The target is the bacteriocin biosynthesis cyclodehydratase domain protein from Bacillaceae.

Target sequence, possibly a single domain: MKIQLFEIGEFANRIGDMISKELEPDRVKVENNSLEKLPVRHDADLYMVISEHLCVDLCKYIDNISRNYKKYFLPIVMDHPYLTVGPFVQYSQGACYHCYYGRFMQHNPAPHVTRALEKHYRECIGKGPKGYHPLDAAIVSNWLIYSVKNSFNHFQGKLWRMNLVSRESVTSKVIGIHGCKRCGSKKDEKTRSYFALLNRLIGSYQEGEEYCESIK

Starting nanobody, numbered sequentially along the chain: QVQLVESGGGLVQAGGSLRLSCAASGRSLILYAMGWFRQAPGKERESVAAIDLLGTTTHYADSVKGRFTISRDNSKNTVYLQMNSLKPEDTAVYYCAATDYVSSTAPEDYEYWGQGTQVTVSS

Co-folded model of the target and the binder:
């Protein structure tokens, strides 16, 4: 499997170093917001983004590229105190990064803070909080080596998020947004219509979160 | 979030040419599919041309096919509309718009709009 790795900051550089012998990724250090100038390889099978801070524009851009070239995409983003691995994006199948970001913002208790951080990092790539625990880089690196060698296709839409302070982690699966502007689900339209009708008939069903979970 | 500013409109004789520019700021255009729309007085806004996220697929209204060309220059964060063989029927306010969709010609799919530039074609 040919891997292209986009790295933002020291946490990402450390992981890149630790996986290089086993995975031999083509490594690109992202030092500015000129995303159109990134040397994206057409022969990569997997695009990875690893970042010490929020990098939504880079992730959206690589997601667009991975869909167009029918490749895999894996973002790994630190947003203290959380480290999020995923979602694992398979081209042409299931939820995309835009679905993940939409769901993330829907459940975000402080969306204005997230938007402010995104704006900040568009201007100041690599200027996030400094410091990471070396064991966290080692955990991610060993997990990446294992996952790449044991096939990504089992992880479609899955992500896990770890609180770097409490060490608690949660695994979840991103549910595609009906009518997603990038990946749009043709099947979910009929299911959505069914739940809307059912809600009128029984008067208790609520769309939104329960609708999304019911589609699984 | 993305701000769009059109320029290059004006008065031109029938059969002439104009090139409209749409400069974006705040966000990179590589994240968006782009479209040009127009609205003549007393008429509904209509699609003129659209270009997808990567610039590989374009769409044109039947009334402008062969005369108008949409293009994008992501390094300049700008979208263009080259308008040749202009007709008085092309007189309208022209709007640049951006969408999160991979591509679209429907105005309701476009979230971000410029303020427009006037194009007037005299006979």
């Amino acid at each position: 499997m040919k891997i292209q790795l986009f790295e933002i900051g020291e946490f990402a550089n450390r992981i890149g170093d630790m996986i290089s012998k086993e995975l031999e990724p083509d490594r690109v250090k992202v030092e500015n917001n000129s995303l159109e100038k990134l040397p994206v390889r057409h022969d990569a099978d997997l695009y990875m983004v690893i970042s010490e801070h929020l990098c939504v524009d880079l992730c959206k851009y690589i997601d667009n590229i991975s869909r167009n070239y029918k490749k895999y995409f894996l973002p790994i983003v630190m947003d203290h105190p959380y480290l999020t691995v995923g979602p694992f994006v398979q081209y042409s199948q299931g939820a995309c990064y835009h679905c993940y970001y939409g769901r993330f913002m829907q459940h975000n208790p402080a969306p204005h803070v997230t938007r402010a951080l995104e704006k900040h990092y568009r201007e100041c790539i690599g200027k996030g909080p400094k410091g990471y625990h070396p064991l966290d880089a080692a955990i991610v690196s060993n997990w990446l080596i294992y996952s790449v060698k044991n096939s990504f296709n089992h992880f479609q839409g899955k992500l896990w998020r770890m609180n770097l302070v409490s060490r608690e982690s949660v695994t979840s699966k991103v549910i595609g947004i009906h009518g997603c502007k990038r990946c749009g689900s043709k099947k979910d339209e009929k299911t959505r219509s069914y739940f809307a009708l059912l809600n009128r008939l029984i008067g208790s069903y609520q769309e939104g979160e329960e609708y999304c979970e019911s589609i699984k | 979030q993305v701000q769009l500013v059109e320029s290059g409109g004006g008065l031109v004789q029938a059969g002439g040419s104009l090139r409209l520019s749409c400069a974006a700021s705040g966000r990179s255009l590589i994240l968006y599919a782009m479209g040009w729309f127009r609205q003549a007085p007393g008429k509904e806004r209509e699609s003129v041309a659209a270009i997808d996220l990567l610039g590989t697929t374009t769409h044109y209204a039947d009334s402008v096919k062969g005369r108008f060309t949409i293009s994008r220059d992501n390094s300049k964060n700008t979208v263009y509309l080259q308008m040749n063989s202009l007709k008085p029927e092309d007189t309208a306010v022209y709007y640049c718009a951006a969408t999160d969709y991979v591509s679209s010609t429907a105005p309701e799919d476009y979230e971000y709009w410029g303020q427009g530039t006037q194009v007037t074609v005299s006979s």

All structures and binding effects here are computed predictions, not measurements.

What happens when the nanobody takes R27Y in its CDR1 loop and E111D in CDR3? R27 forms a salt bridge with target D57, close to the positive K60 and R122, while E111 pairs with target K181. Computed binding goes down from the start. No reliable pose emerges, so the effects of removing one charge and shortening the other side chain remain unclear.

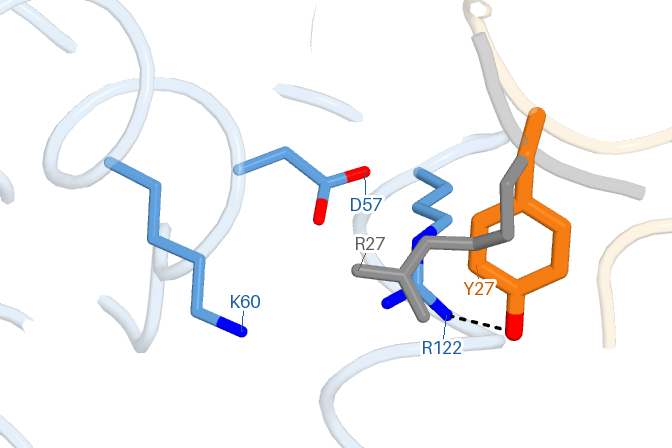
R27Y beside target D57, K60 and R122, with the old side chain gray, the new one orange and target residues blue. Here and below, any dashes link polar atoms that lie close in one sampled model; only those that persist from model to model count as bonds in the text.

How does I30F fare alongside Y101D? In CDR1, I30 rests against target L35, E36 and Y61, and in CDR3, Y101 lies against target K181. This candidate underperforms in silico, and its placement is uncertain. Phenylalanine may fit the helical patch poorly, though either substitution could be responsible.

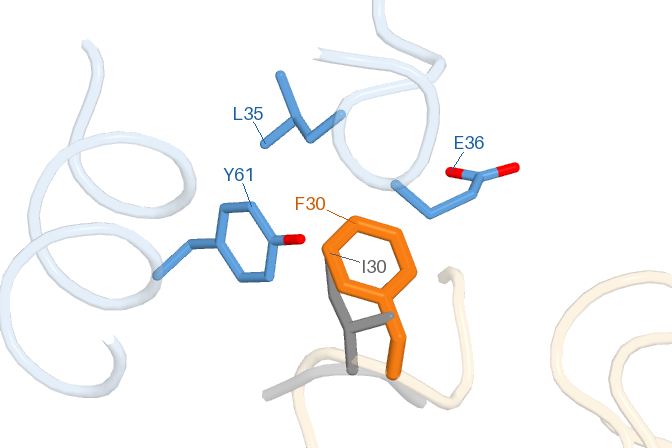
I30F with target L35, E36 and Y61.

What if G26K and R27G move a positive charge one step along CDR1? G26 only grazes target R122, whereas R27 pairs with target D57. Predicted binding is weaker, with no dependable pose. Moving the flexible glycine along with the charge might alter the loop's shape.

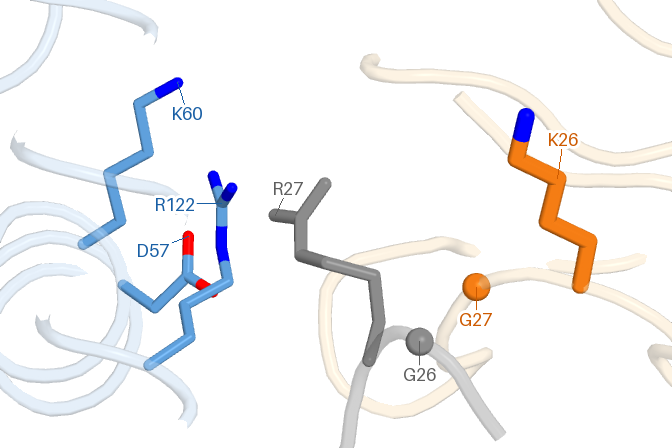
G26K and R27G with target D57, K60 and R122.

What comes of L31M with Y101I? L31 in CDR1 sits against target D57 and Y61 and has a backbone hydrogen bond to target R182, while Y101 contacts target K181. Computed binding goes down. The new contacts are unresolved, but flexible methionine may fill the site less well than branched leucine.

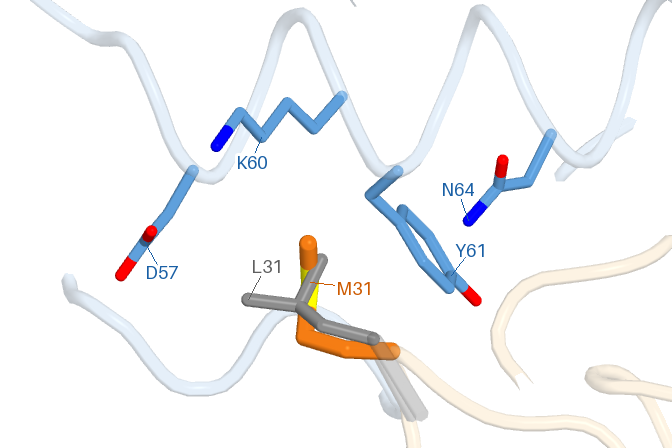
L31M with target D57, K60, Y61 and N64.

How do the hydrophobic substitutions S28M and D100L perform? S28 in CDR1 brushes target E36, and D100 in CDR3 lies against target K181 with a backbone hydrogen bond to R182. The pair underperforms in silico and finds no clear pose. Removing an acid beside this positive target loop is a plausible cause.

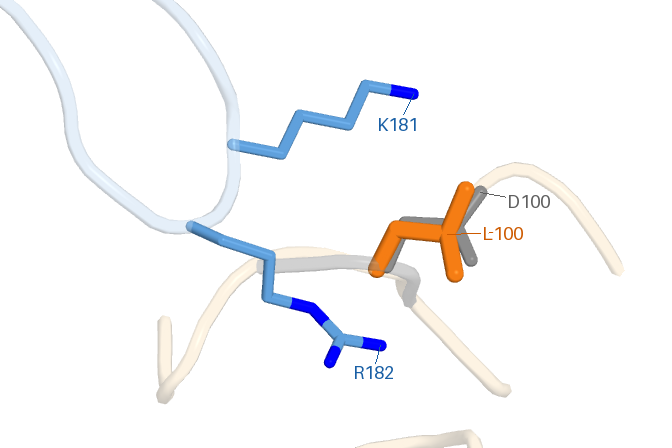
D100L laid onto the earlier pose, with target K181 and R182.

What about reversing a charge with R27E, together with L53Q in CDR2? R27 pairs with target D57, and L53 leans on target R182. Predicted binding is weaker, and the geometry is uncertain. Glutamate might be repelled by target D57, or polar glutamine might pack less well than leucine.

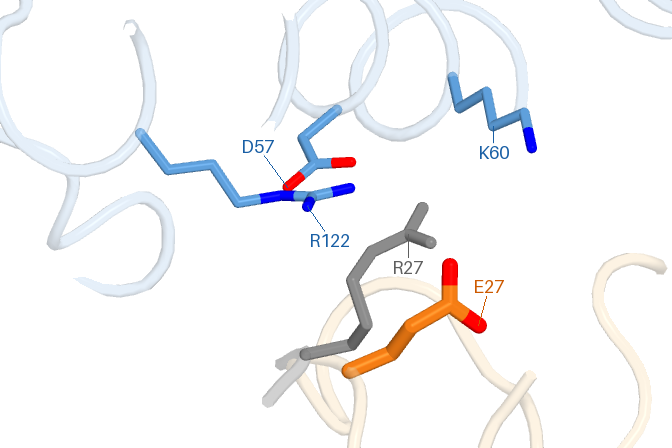
R27E with target D57, K60 and R122.

What does A106Y do alone? This CDR3 alanine has no lasting contact with the target. Computed binding goes up, and the candidate replaces the start as the best design so far. Y106 hydrogen bonds to target E189 and lies against R192, while binder D109 gains a salt bridge to that arginine. The longer, hydroxyl-tipped side chain seems to reach new surface, outweighing a lost backbone hydrogen bond between binder V102 and target K181.

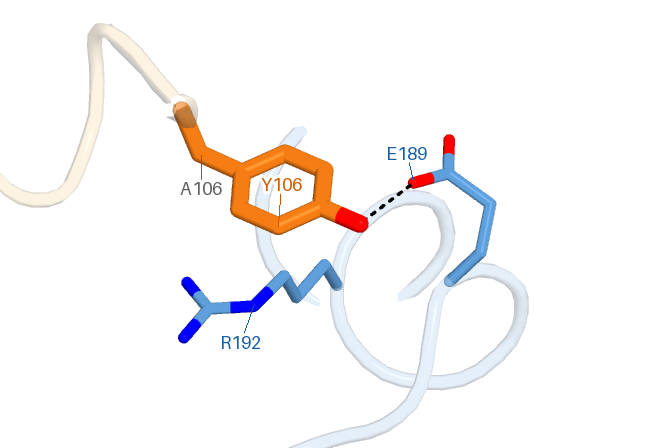
A106Y with target E189 and R192, the earlier binder laid onto the new pose.

Does removing a CDR2 charge with D52N matter? D52 makes no consistent target contact. Predicted binding is about the same, and the substitution is not kept. N52 also stays out of contact, which may explain the tolerance, although the pose shifts and binder Y106 no longer rests on target R192.

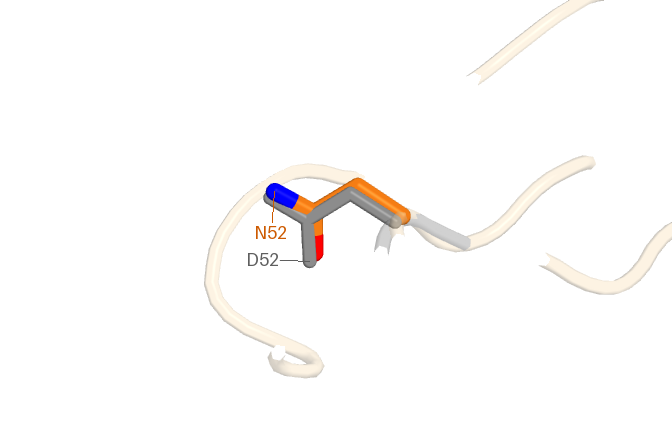
D52N, with no target residue close enough to draw.

What follows from D109Y in CDR3? D109 holds the salt bridge to target R192. Computed binding goes down sharply, leaving no trustworthy pose. Because this substitution comes alone, it suggests that the position needs aspartate's negative charge, its small size, or both.

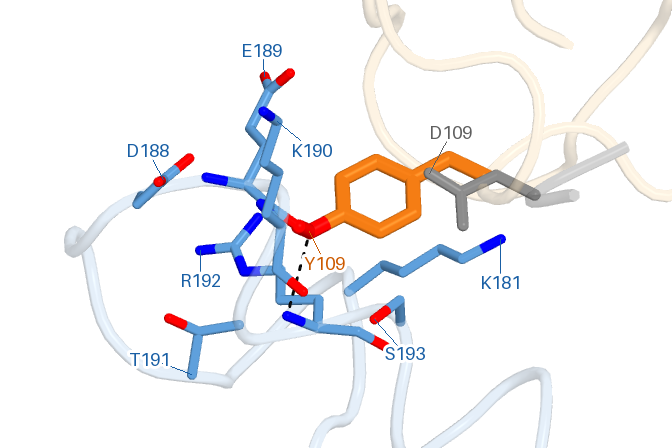
D109Y with target K181 and the stretch from D188 to S193.

And what of D100T by itself? D100 meets target K181 and has a backbone hydrogen bond to target R182. Predicted binding is far weaker, and the nanobody cannot be placed reliably. As with leucine earlier, the acid is gone, so charge attraction or aspartate's influence on CDR3 shape probably matters.

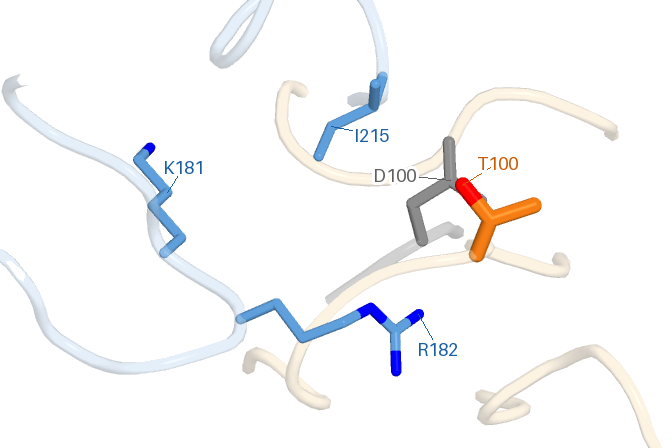
D100T with target K181, R182 and I215.

How do three new charges, T56D, Y101E and Y106R, work together? T56 in CDR2 has no regular partner, Y101 touches target K181, and Y106 engages target E189 and R192. The candidate underperforms badly in silico, with no settled pose. Arginine at 106 could be repelled by target R192, though its effect is not isolated.

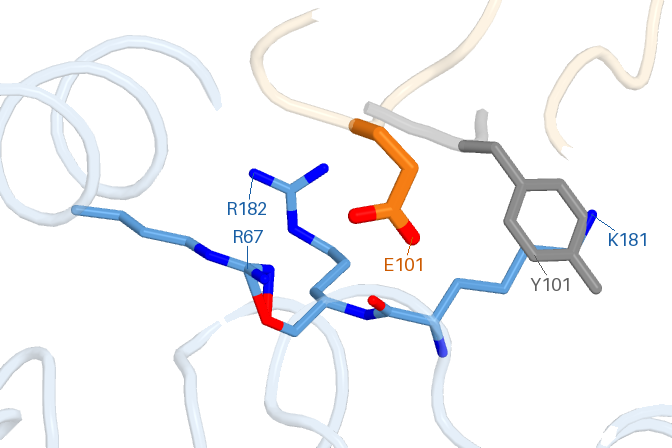
Y101E with target R67, K181 and R182.

What if all three loops change, through S28P, L53F and E111D? S28 skims target E36, L53 now contacts target N64 and R182, and E111 pairs with target K181. This candidate outperforms the best design so far in silico, and all three substitutions carry forward. In a shifted pose, P28 meets target L35, F53 spreads over target N64, I65 and N68, and D111 keeps the salt bridge. Binder D109 gains a backbone hydrogen bond to target K181, while binder L54 leaves target N68. The ring may cover the helix better, and proline may stiffen CDR1.

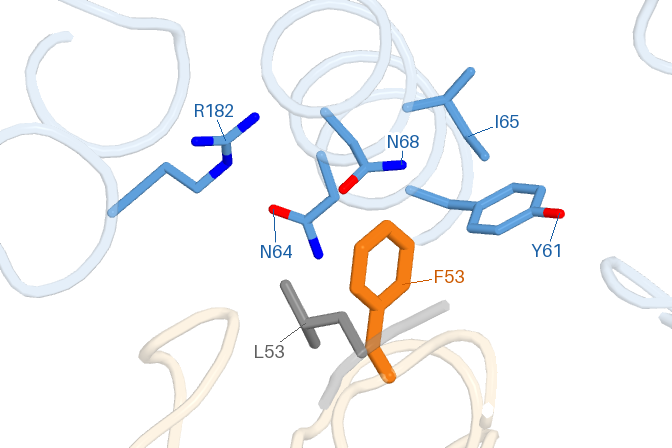
L53F with target Y61, N64, I65, N68 and R182.

Where do R27Q and P107T lead? R27 still pairs with target D57 near K60 and R122, and P107 in CDR3 has no stable contact. Computed binding is essentially unchanged, so neither is adopted. Q27 only brushes target D57 and R122, and T107 stays free. Relief from like-charge repulsion may offset the lost salt bridge.

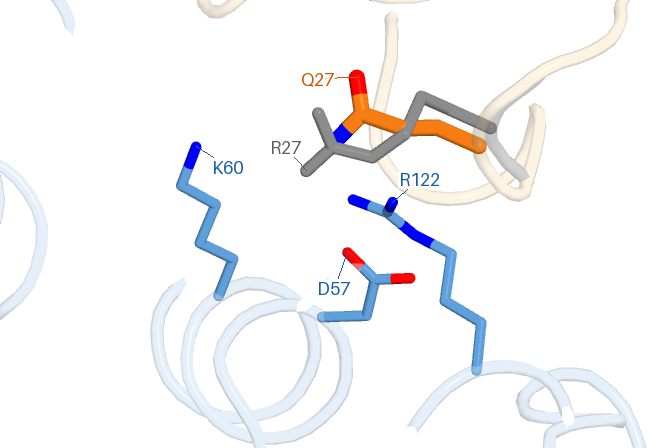
R27Q with target D57, K60 and R122.

What do two glutamates, T56E and Y101E, bring? T56 lacks a steady partner, while Y101 rests on target K181. Predicted binding is stronger, and both are kept. E101 forms a salt bridge with target K187, and E56 lightly touches target N68 and Y69. Binder V102 gains contact with target N64, while target K181 loses its packing with D100 and its hydrogen bond with D109. An acid plausibly suits this positive region, although the earlier candidates with acids at 101 show it is not enough in every setting.

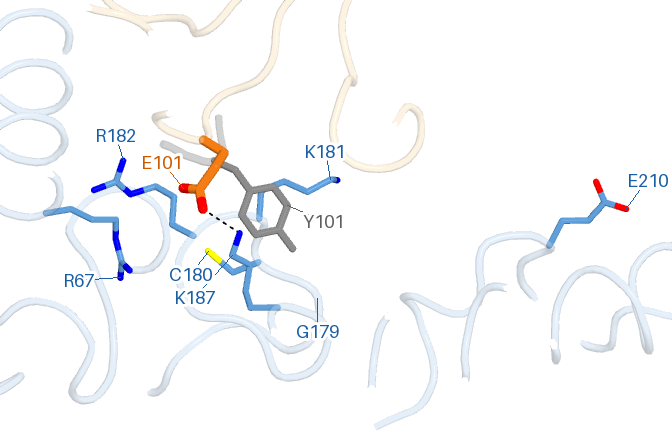
Y101E with nearby target residues including R67, K181, R182 and K187.

How does R27F combine with L54E? R27 pairs with target D57, and L54 in CDR2 now lies against target I65 and Y69. Computed binding goes down steeply, with no convincing pose. Putting a charge on that hydrophobic patch may be costly, and phenylalanine cannot replace arginine's polar contact.

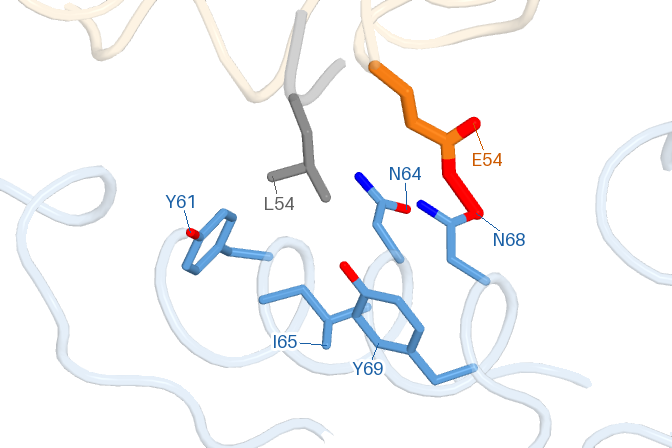
L54E with target Y61, N64, I65, N68 and Y69.

What happens when D52N returns with S103D in CDR3? Neither original residue touches the target consistently. Computed binding goes up, making this the best design so far. N52 grazes target N68, D103 has no regular partner, and binder E101 gains packing against target R182. These contacts do little to explain the gain. D52N alone was neutral in an earlier background, which hints at a role for S103D or the combination.

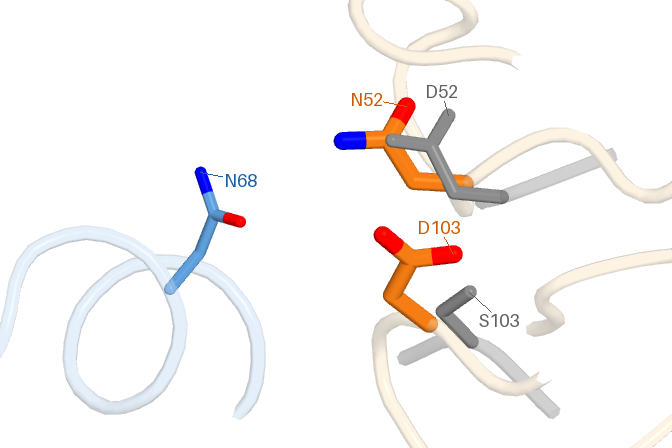
D52N and S103D with target N68.

What is the effect of R27Y, F53W and E108I? R27 pairs with target D57, F53 covers target Y61, N64, I65 and N68, and E108 in CDR3 just reaches target K181. Predicted binding is much weaker. Y27 lies against target R122 without the salt bridge, W53 keeps the same partners, and I108 meets target F195. Binder L31 and E56 lose hydrogen bonds to target N64 and Y69 respectively, and binder L54 leaves target I65. The bulky rings may be displacing their neighbors.

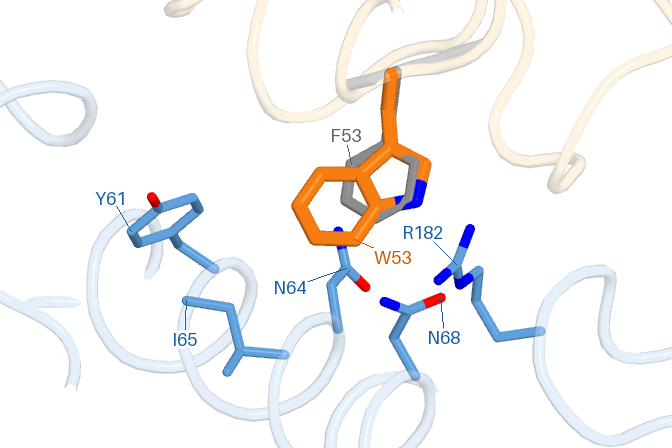
F53W with target Y61, N64, I65, N68 and R182, the earlier binder laid onto the new pose.

How does a candidate with I30R, V102I and D111T compare? I30 contacts target L35, E36 and Y61, V102 in CDR3 touches target N64 and R67, and D111 pairs with target K181. It underperforms in silico. R30 keeps its partners and adds a hydrogen bond to target Y61, I102 also reaches target N68, and binder L31 gains target L35. T111 loses contact, however, and the missing salt bridge may outweigh these additions.

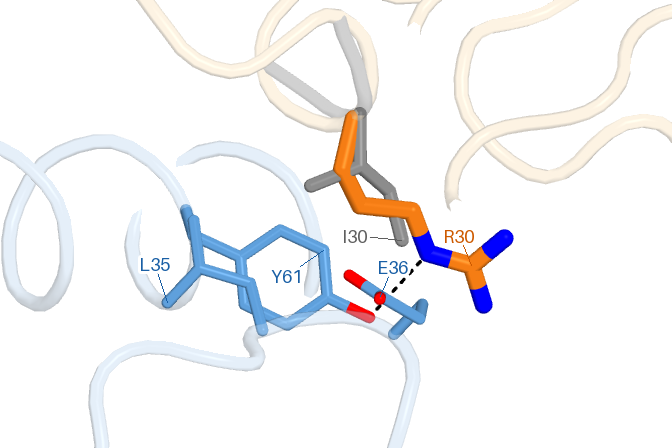
I30R with target L35, E36 and Y61, the earlier binder laid onto the new pose.

Which design is best overall? It carries S28P, D52N, L53F, T56E, Y101E, S103D, A106Y and E111D. Its interface is confidently modelled, and its predicted binding is far stronger than the start's.

Its sequence: QVQLVESGGGLVQAGGSLRLSCAASGRPLILYAMGWFRQAPGKERESVAAINFLGETTHYADSVKGRFTISRDNSKNTVYLQMNSLKPEDTAVYYCAATDEVDSTYPEDYDYWGQGTQVTVSS

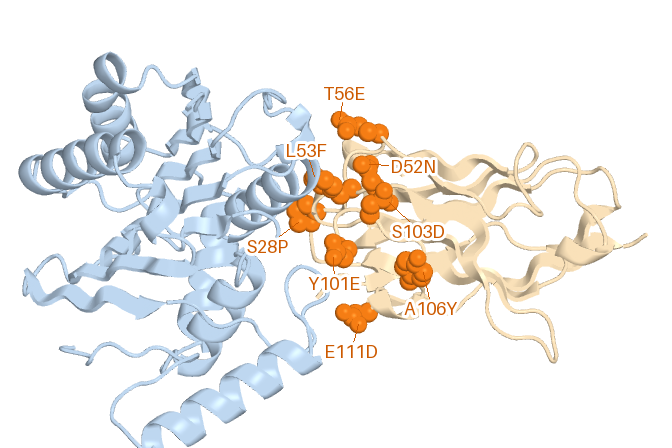
The final complex, with the target pale blue, the binder pale orange and side chains that differ from the start as orange spheres.

So what does this target want from a binder? The predictions favor hydrophobic packing on its helices: I30 and L31 around target Y61, F53 and L54 around target I65, and V102 against target N64 and R67. Polar contacts complete this surface, with E56 bonding to target Y69 and R27 to target D57, although glutamine appears tolerated at 27.

They also favor an acidic CDR3, with D100, E101 and D111 facing target K181 and R182. Single substitutions support tyrosine at 106 and aspartate at 109, even though their earlier contacts are absent from the final interface.

The clearest changes to avoid are D100T and D109Y. Less certainly, since they come in combinations, the predictions disfavor aromatics, glycine or glutamate at binder position 27, tryptophan at 53, an acid at 54, arginine at 106 and loss of the acid at 111.